Target, a halobacterial output domain-containing protein: MSSTDDSMDSADSQDGTVVTTFDPTGTERASEAIVTAVAAVHDTDRKSLGPLYDAVDPDALNALVAHAHRVADAATHELWFVYEGLDIGVRTDGEIHVRDSSTQAK

Starting binder, a nanobody (VHH): EVKLVESGGGLVQPGGSLRLSCAASGSVSNIVAMGWYRQTPGKQRDLVADIFTIGVIFYGDSVKGRFTISRDNTKNTVYLQMNSLKPEDTAVYYCYGLDRGGRYYWGQGTQVTVSS

The predicted pose of the binder on its target:
């Protein structure tokens, strides 16, 4: 089974960190990509997850990603939050990092 | 509908400082970012700085380290502290707001002039 850019690859992360990508200039929004990635990590249906709104404002998140590509800023920015017991790192270049939050120090 | 009211522009000598403010009113709960662009005659608008409600801040390359943006959440107001001003900072500074639907709102602009 081969996948070009959307593969779930838990073998690459022995500490429980999963990295996936989405096209930040494409039709998939960052909020949608996050829910998909978390559902895959939990091996569950997206409908079984709580609403993303409880963890982060998805409209603000999606607007941030879109805005980063409008401005000529070479720096990649990232935002971290907890969703469904996982630490989620969203980078404005389209990377989503998913980690088990039980290993995160306050 | 969102209204933006800017203040704080003016004339200052090189090396000086100014502080701009921009207050939003109206449908402010829909605003996800506020900030500043600037424009000199014959050029496109350049990002100066902005701040997102989720806590991310952007700065234009030419102002990093000299300008600081901040937000007073209780007043829906953003401030731009401009230090170490240079003649090339002379421009009309426009406050803007971005709502959750992707719509941009613009202030009327305030002139900043850095000259001896």
């Amino acid at each position: 089974m081969s996948s070009t850019d959307d593969s779930m690859d838990s073998a690459d992360s022995q500490d429980g960190t999963v990295v996936t990508t989405f096209d930040p200039t494409g039709t998939e929004r960052a909020s949608e990509a996050i829910v998909t990635a978390v559902a895959a990590v939990h091996d569950t249906d997206r409908k079984s997850l709580g609403p993303l709104y409880d963890a982060v404002d998805p409209d603000a998140l999606n607007a941030l990603v879109a805005h980063a590509h409008r401005v000529a800023d070479a720096a990649t920015h990232e935002l971290w939050f907890v969703y469904e017991g996982l630490d989620i790192g969203v980078r404005t270049d389209g990377e989503i990092h998913v980690r088990d939050s039980s290993t995160q120090a306050k | 509908e969102v209204k933006l009211v800017e203040s704080g522009g003016g004339l200052v000598q090189p090396g000086g400082s100014l502080r701009l403010s921009c207050a939003a009113s109206g449908s402010v709960s829909n605003i996800v970012a506020m900030g500043w662009y600037r424009q000199t005659p014959g050029k496109q608008r350049d990002l100066v700085a902005d701040i997102f409600t989720i806590g991310v801040i952007f700065y234009g390359d030419s102002v990093k380290g000299r300008f600081t943006i901040s937000r007073d959440n209780t007043k829906n107001t953003v401030y731009l502290q401009m230090n170490s001003l240079k003649p090339e900072d002379t421009a009309v500074y426009y406050c803007y707001g971005l709502d959750r639907g992707g719509r941009y709102y613009w202030g009327q602009g305030t002139q900043v002039t850095v000259s001896s």

The site centred on a helical stretch of the target from Asp59 to Arg70. Ala60, Leu61, Ala63, Leu64 and Ala68 formed a nonpolar surface beside His67, extended by Leu79 on a strand and by Val71, Ala74 and His77 in a loop. Charged target residues, including Arg29, Asp57, Asp59, Arg70 and Asp73, lay around it.

The starting binder covered the nonpolar surface mainly with CDR2, while its CDR3 made polar contacts, among them salt bridges from Arg100 to target Asp57 and Asp59. Residues are numbered sequentially along each chain, without an antibody numbering scheme. All structures and outcomes described here were predicted by computation, and none was measured.

## Variant 1: F52S+V56I

Two CDR2 residues changed: binder Phe52, which lay against target Ala63, Leu64 and His67, and binder Val56, which touched target Leu64 and His77. The modelled interface deteriorated sharply relative to the starting design, and the binder could not be placed reliably. Trading an aromatic ring for a small hydroxyl side chain probably uncovered the helix, although the two mutations were not separated.

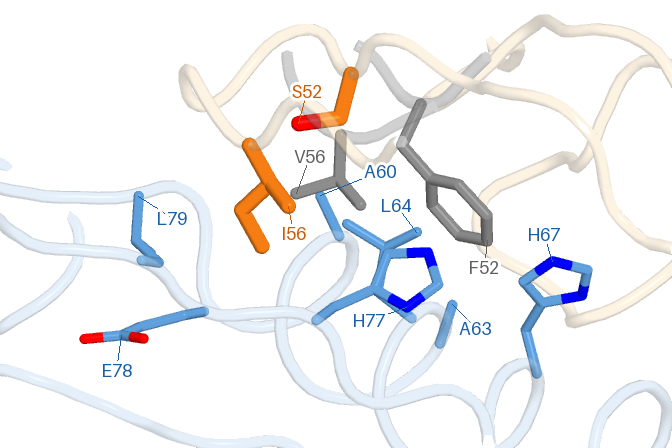
F52S+V56I near target Ala63, Leu64, His67 and His77, with old side chains in gray, new ones in orange and target residues in blue. Here and below, any dashes link polar atoms that lie close in one sampled model; some don't hold up in repeat predictions, and the text doesn't count them.

## Variant 2: I54D

Binder Ile54, in CDR2, sat among target Ala60, Leu61, Leu64 and Leu79. With aspartate in its place, the modelled interface deteriorated severely, leaving no dependable pose. A carboxylate is costly to remove from water, and these nonpolar side chains presumably offered nothing in return.

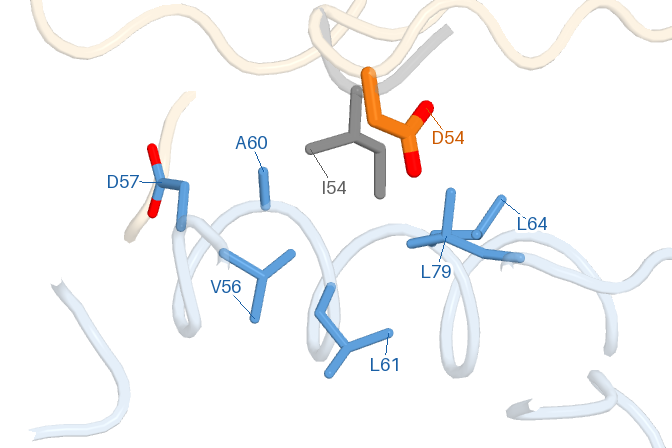
I54D overlaid on the earlier pose, with target Ala60, Leu61, Leu64 and Leu79.

## Variant 3: F52D+L98P

Aspartate replaced binder Phe52 over target Ala63, Leu64 and His67, and proline replaced CDR3 Leu98, which only grazed target Ala63. A large deterioration of the modelled interface followed. No new contacts could be assigned with confidence. Charge against the nonpolar helix face, a backbone constrained by proline, or both may have been responsible.

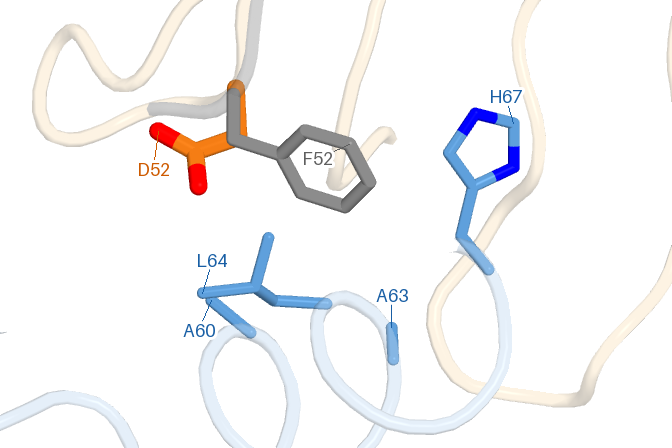
F52D overlaid on the earlier pose, with target Ala60, Ala63, Leu64 and His67.

## Variant 4: I54N+F58I

This variant altered binder Ile54, on the patch around target Leu61 and Leu79, and CDR2 Phe58, which rested on target Leu64, Ala68 and His77. The modelled interface deteriorated greatly, and the binder's position became uncertain. A polar amide at 54 and the loss of the ring at 58 could each have weakened nonpolar packing.

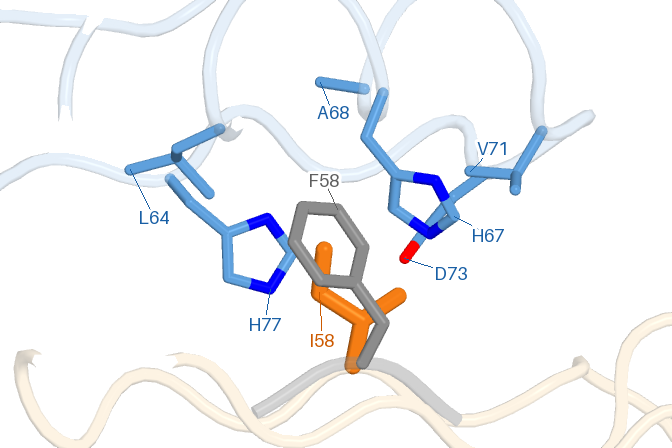
F58I overlaid on the earlier pose, with target Leu64, His67, Ala68 and His77.

## Variant 5: V56L

Binder Val56, in contact with target Leu64 and His77, was lengthened to leucine. The modelled interface deteriorated, and no trustworthy pose emerged. Since leucine is also nonpolar, its extra bulk or different branching was the likely difficulty.

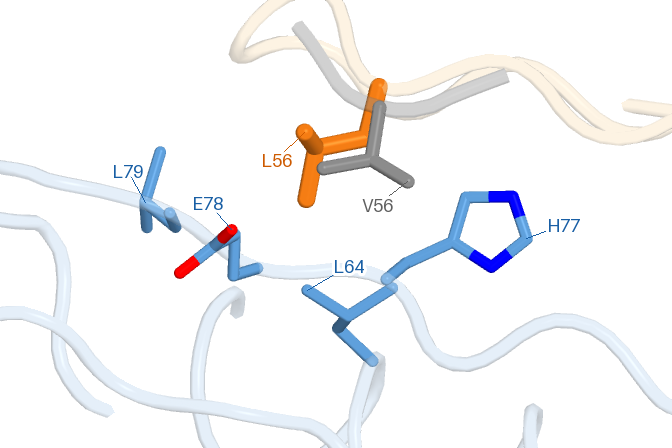
V56L overlaid on the earlier pose, with target Leu64, His77, Glu78 and Leu79.

## Variant 6: Y104L

In CDR3, binder Tyr104 formed hydrogen bonds to target His67 and Arg70 and leaned against the arginine. On mutation to leucine, the modelled interface deteriorated. Leu104 only brushed Arg70, and a backbone hydrogen bond from binder Ile57 to target His77 also disappeared. That more distant loss suggested a small shift in how the binder sat.

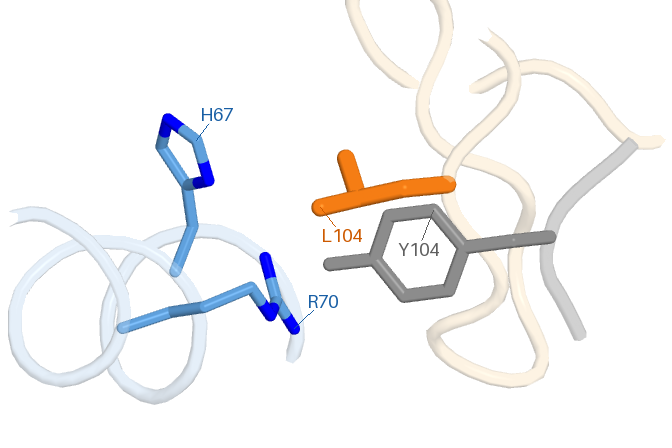
Y104L beside target His67 and Arg70.

## Variant 7: F52I+F58R

Both CDR2 phenylalanines were replaced, Phe52 over target Ala63, Leu64 and His67, and Phe58 over target Leu64, Ala68 and His77. Here the modelled interface deteriorated markedly, with no reliable placement of the binder. Removing both rings while adding a charge probably disrupted the cover over Leu64, though neither mutation could be blamed individually.

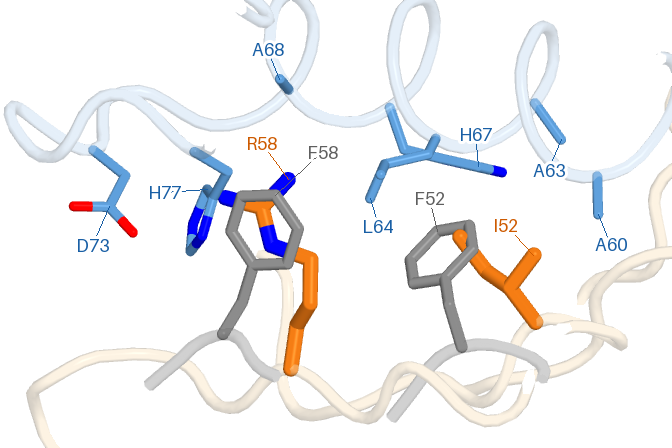
F52I+F58R with target Ala63, Leu64, His67, Ala68 and His77.

## Variant 8: Y104I

Binder Tyr104, the hydrogen-bonding partner of target His67 and Arg70, was changed to isoleucine. The modelled interface improved, and this variant replaced the starting design as the running best. Ile104 made no persistent target contact, while binder Phe58 gained contact with target Ala74. The tyrosine's hydrogen bonds were evidently dispensable. CDR2 may have settled more favorably, but the contacts did not explain why isoleucine and leucine differed.

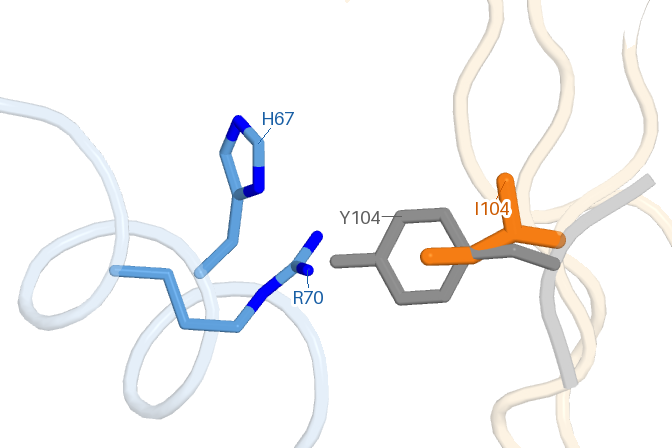
Y104I beside target His67 and Arg70.

## Variant 9: D50S

Binder Asp50, in CDR2, lay against target His67 and formed a hydrogen bond with it. When serine was substituted, the modelled interface deteriorated sharply and the pose became unreliable. Serine is shorter and uncharged, so it may have been unable to reach and hold the histidine.

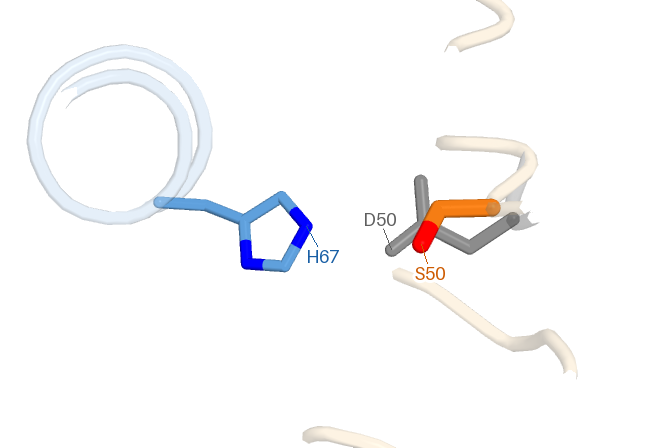
D50S overlaid on the earlier pose, with target His67.

## Variant 10: G102E+I104D

Acidic residues replaced binder Gly102 and Ile104 in CDR3, neither of which had consistently touched the target. The modelled interface improved, and both mutations were carried forward in the running best. Glu102 formed a salt bridge with target Arg29 and rested against target Ala63, whereas Asp104 made only glancing contact with target Arg70. Negative charge plausibly suited this arginine-bearing edge of the site. The new salt bridge was the most visible gain, but neither mutation was tested alone.

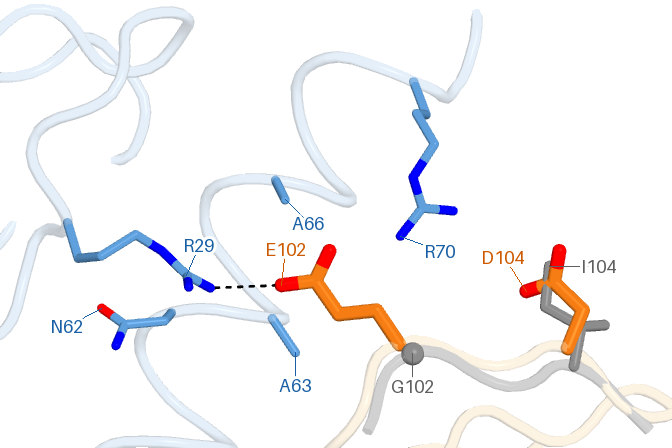
G102E+I104D with target Arg29, Asn62, Ala63, Ala66 and Arg70.

## Variant 11: D50N

Asparagine, a neutral residue of similar size, replaced binder Asp50 beside target His67. Against the running best, the modelled interface deteriorated. Asn50 kept the hydrogen bond but lost the close packing on His67, and binder Asp104 gained a salt bridge with target Arg70. Taken with D50S, this suggested that the carboxylate supplied a charge or fit that a hydrogen bond alone did not replace.

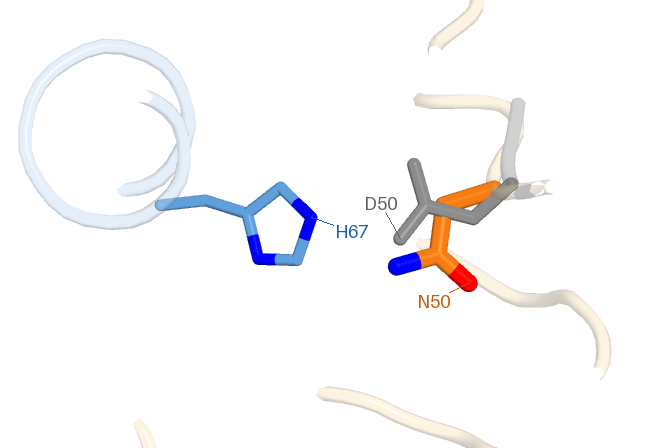
D50N beside target His67.

## Variant 12: I54V

Binder Ile54, still touching target Ala60, Leu61, Leu64 and Leu79, was shortened by one carbon. The modelled interface was essentially unchanged, and the running best kept isoleucine. Val54 retained only the contact with Leu79. A smaller branched, nonpolar residue was apparently tolerable where aspartate had not been.

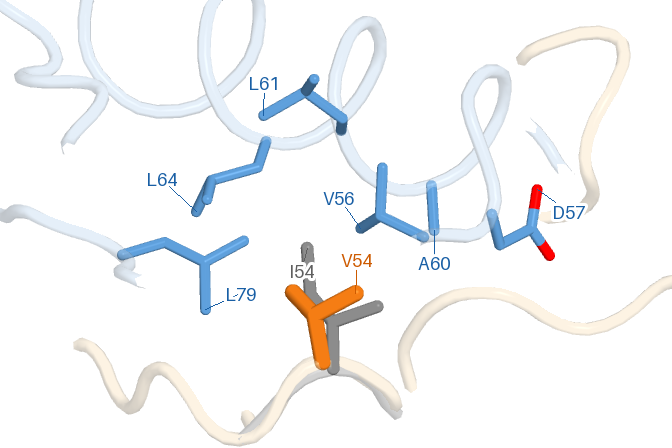
I54V with target Ala60, Leu61, Leu64 and Leu79.

## Variant 13: I54V+L98I

The same shortening on the nonpolar patch was combined with a mutation of binder Leu98, which lightly touched target Ala63 and Arg70. The modelled interface deteriorated severely. Val54 had no lasting target contact, although Ile98 met target His67, binder Val56 reached target Leu79, and binder Asp104 formed a salt bridge with target Arg70. Because I54V alone had been neutral, the result implicated L98I, by itself or in combination, perhaps through a shift that drew position 54 off the target.

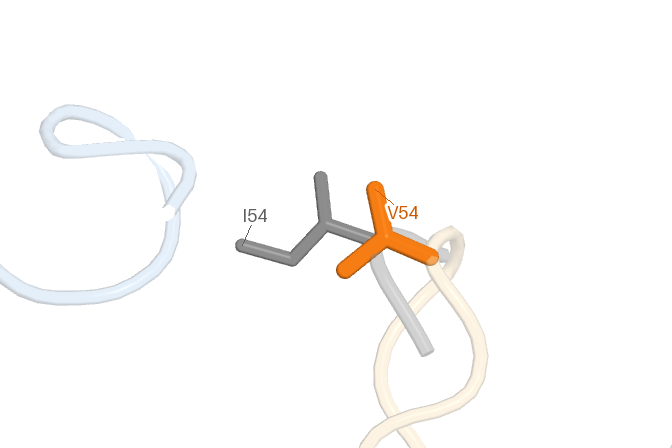
I54V with the old binder overlaid on the new pose and no target residue near enough to be drawn.

## Variant 14: F58M

In the running best, binder Phe58 contacted target Leu64, His67, Ala68, Val71, Ala74 and His77. Methionine left the modelled interface about level and was not adopted. Met58 kept His67, Ala68 and His77, while binder Phe52 lost target Ala63. Target His67 gained a hydrogen bond from binder Tyr37 and packing from binder Leu98, and binder Asp104 formed a salt bridge with target Arg70. The flexible nonpolar chain seemed to stand in for part of the ring, with gains elsewhere possibly covering the difference.

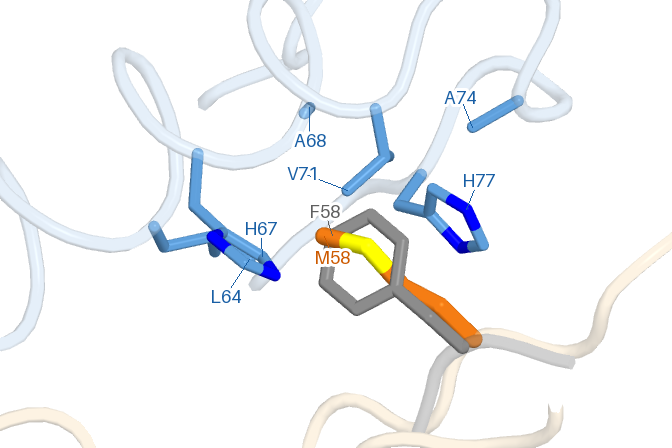
F58M with target Leu64, His67, Ala68, Val71, Ala74 and His77.

## Variant 15: I54V+V56P

Valine again replaced binder Ile54 on the nonpolar patch, and proline replaced binder Val56 against target Leu64 and His77. With this pair the modelled interface deteriorated. Val54 touched target Ala60 and Leu79, and Pro56 preserved its predecessor's partners, so the contacts offered little explanation. Given the neutral result of I54V alone, proline may have strained the CDR2 backbone.

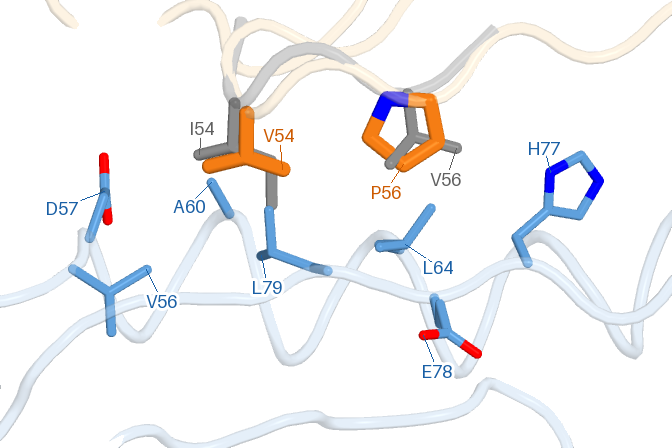
I54V+V56P with target Ala60, Leu64, His77 and Leu79.

## Variant 16: I54F

Binder Ile54 was enlarged to phenylalanine amid target Ala60, Leu61, Leu64 and Leu79. The modelled interface deteriorated, even though Phe54 reached the same residues. The rigid ring may have fitted this patch less well than a compact aliphatic chain.

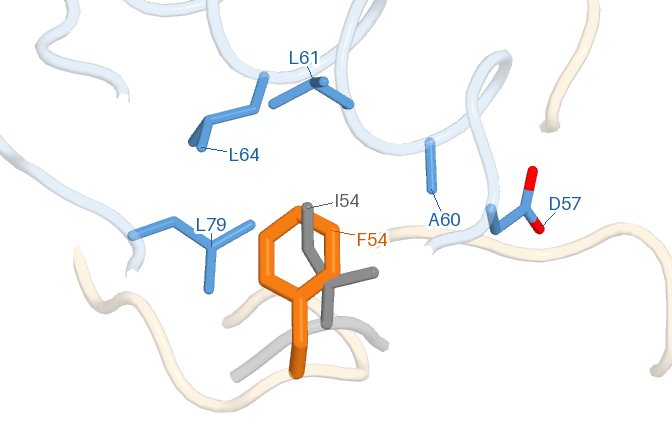
I54F with target Asp57, Ala60, Leu61, Leu64 and Leu79.

## The resulting design and the target's preferences

The overall best was variant 10, which differed from the start by G102E+Y104D, with position 104 having passed through isoleucine. Its modelled interface was greatly improved over the starting one and was predicted with moderate confidence.

Final binder: EVKLVESGGGLVQPGGSLRLSCAASGSVSNIVAMGWYRQTPGKQRDLVADIFTIGVIFYGDSVKGRFTISRDNTKNTVYLQMNSLKPEDTAVYYCYGLDRGERDYWGQGTQVTVSS

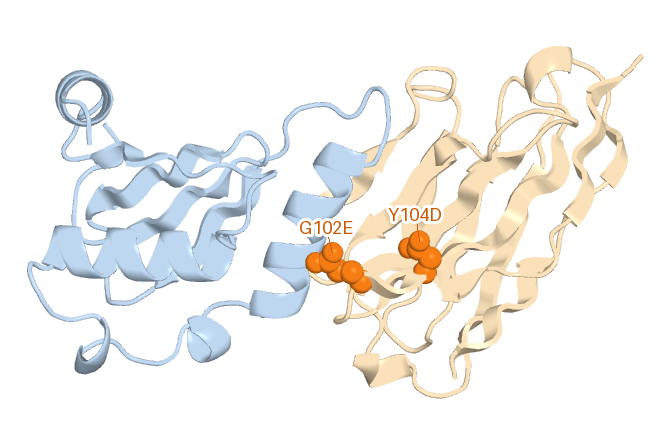
The whole final complex, with the target in pale blue, the binder in pale orange and the G102E+Y104D side chains as orange spheres.

The predictions favored a nonpolar CDR2 surface over target Leu64 and its neighbours, carried by binder Phe52, Ile54, Val56 and Phe58. Position 54 suited isoleucine or valine, position 56 did best with valine, and position 58 accepted phenylalanine or methionine. Every variant lacking Phe52 fared much worse, although each also carried a second mutation. Binder Asp50 was preferred to serine or asparagine as the partner of target His67.

Around this core, the predictions favored complementary charges in CDR3, with Arg100 facing target Asp57 and Asp59, and Glu102, introduced together with Asp104, facing target Arg29. Position 104 needed no firm target contact, though leucine there was unfavorable. Other changes to avoid, on the computed evidence, were aspartate or phenylalanine at binder position 54, leucine or proline at 56, and probably replacement of Leu98. Extra contacts at the rim did not by themselves improve a design whose core packing had loosened.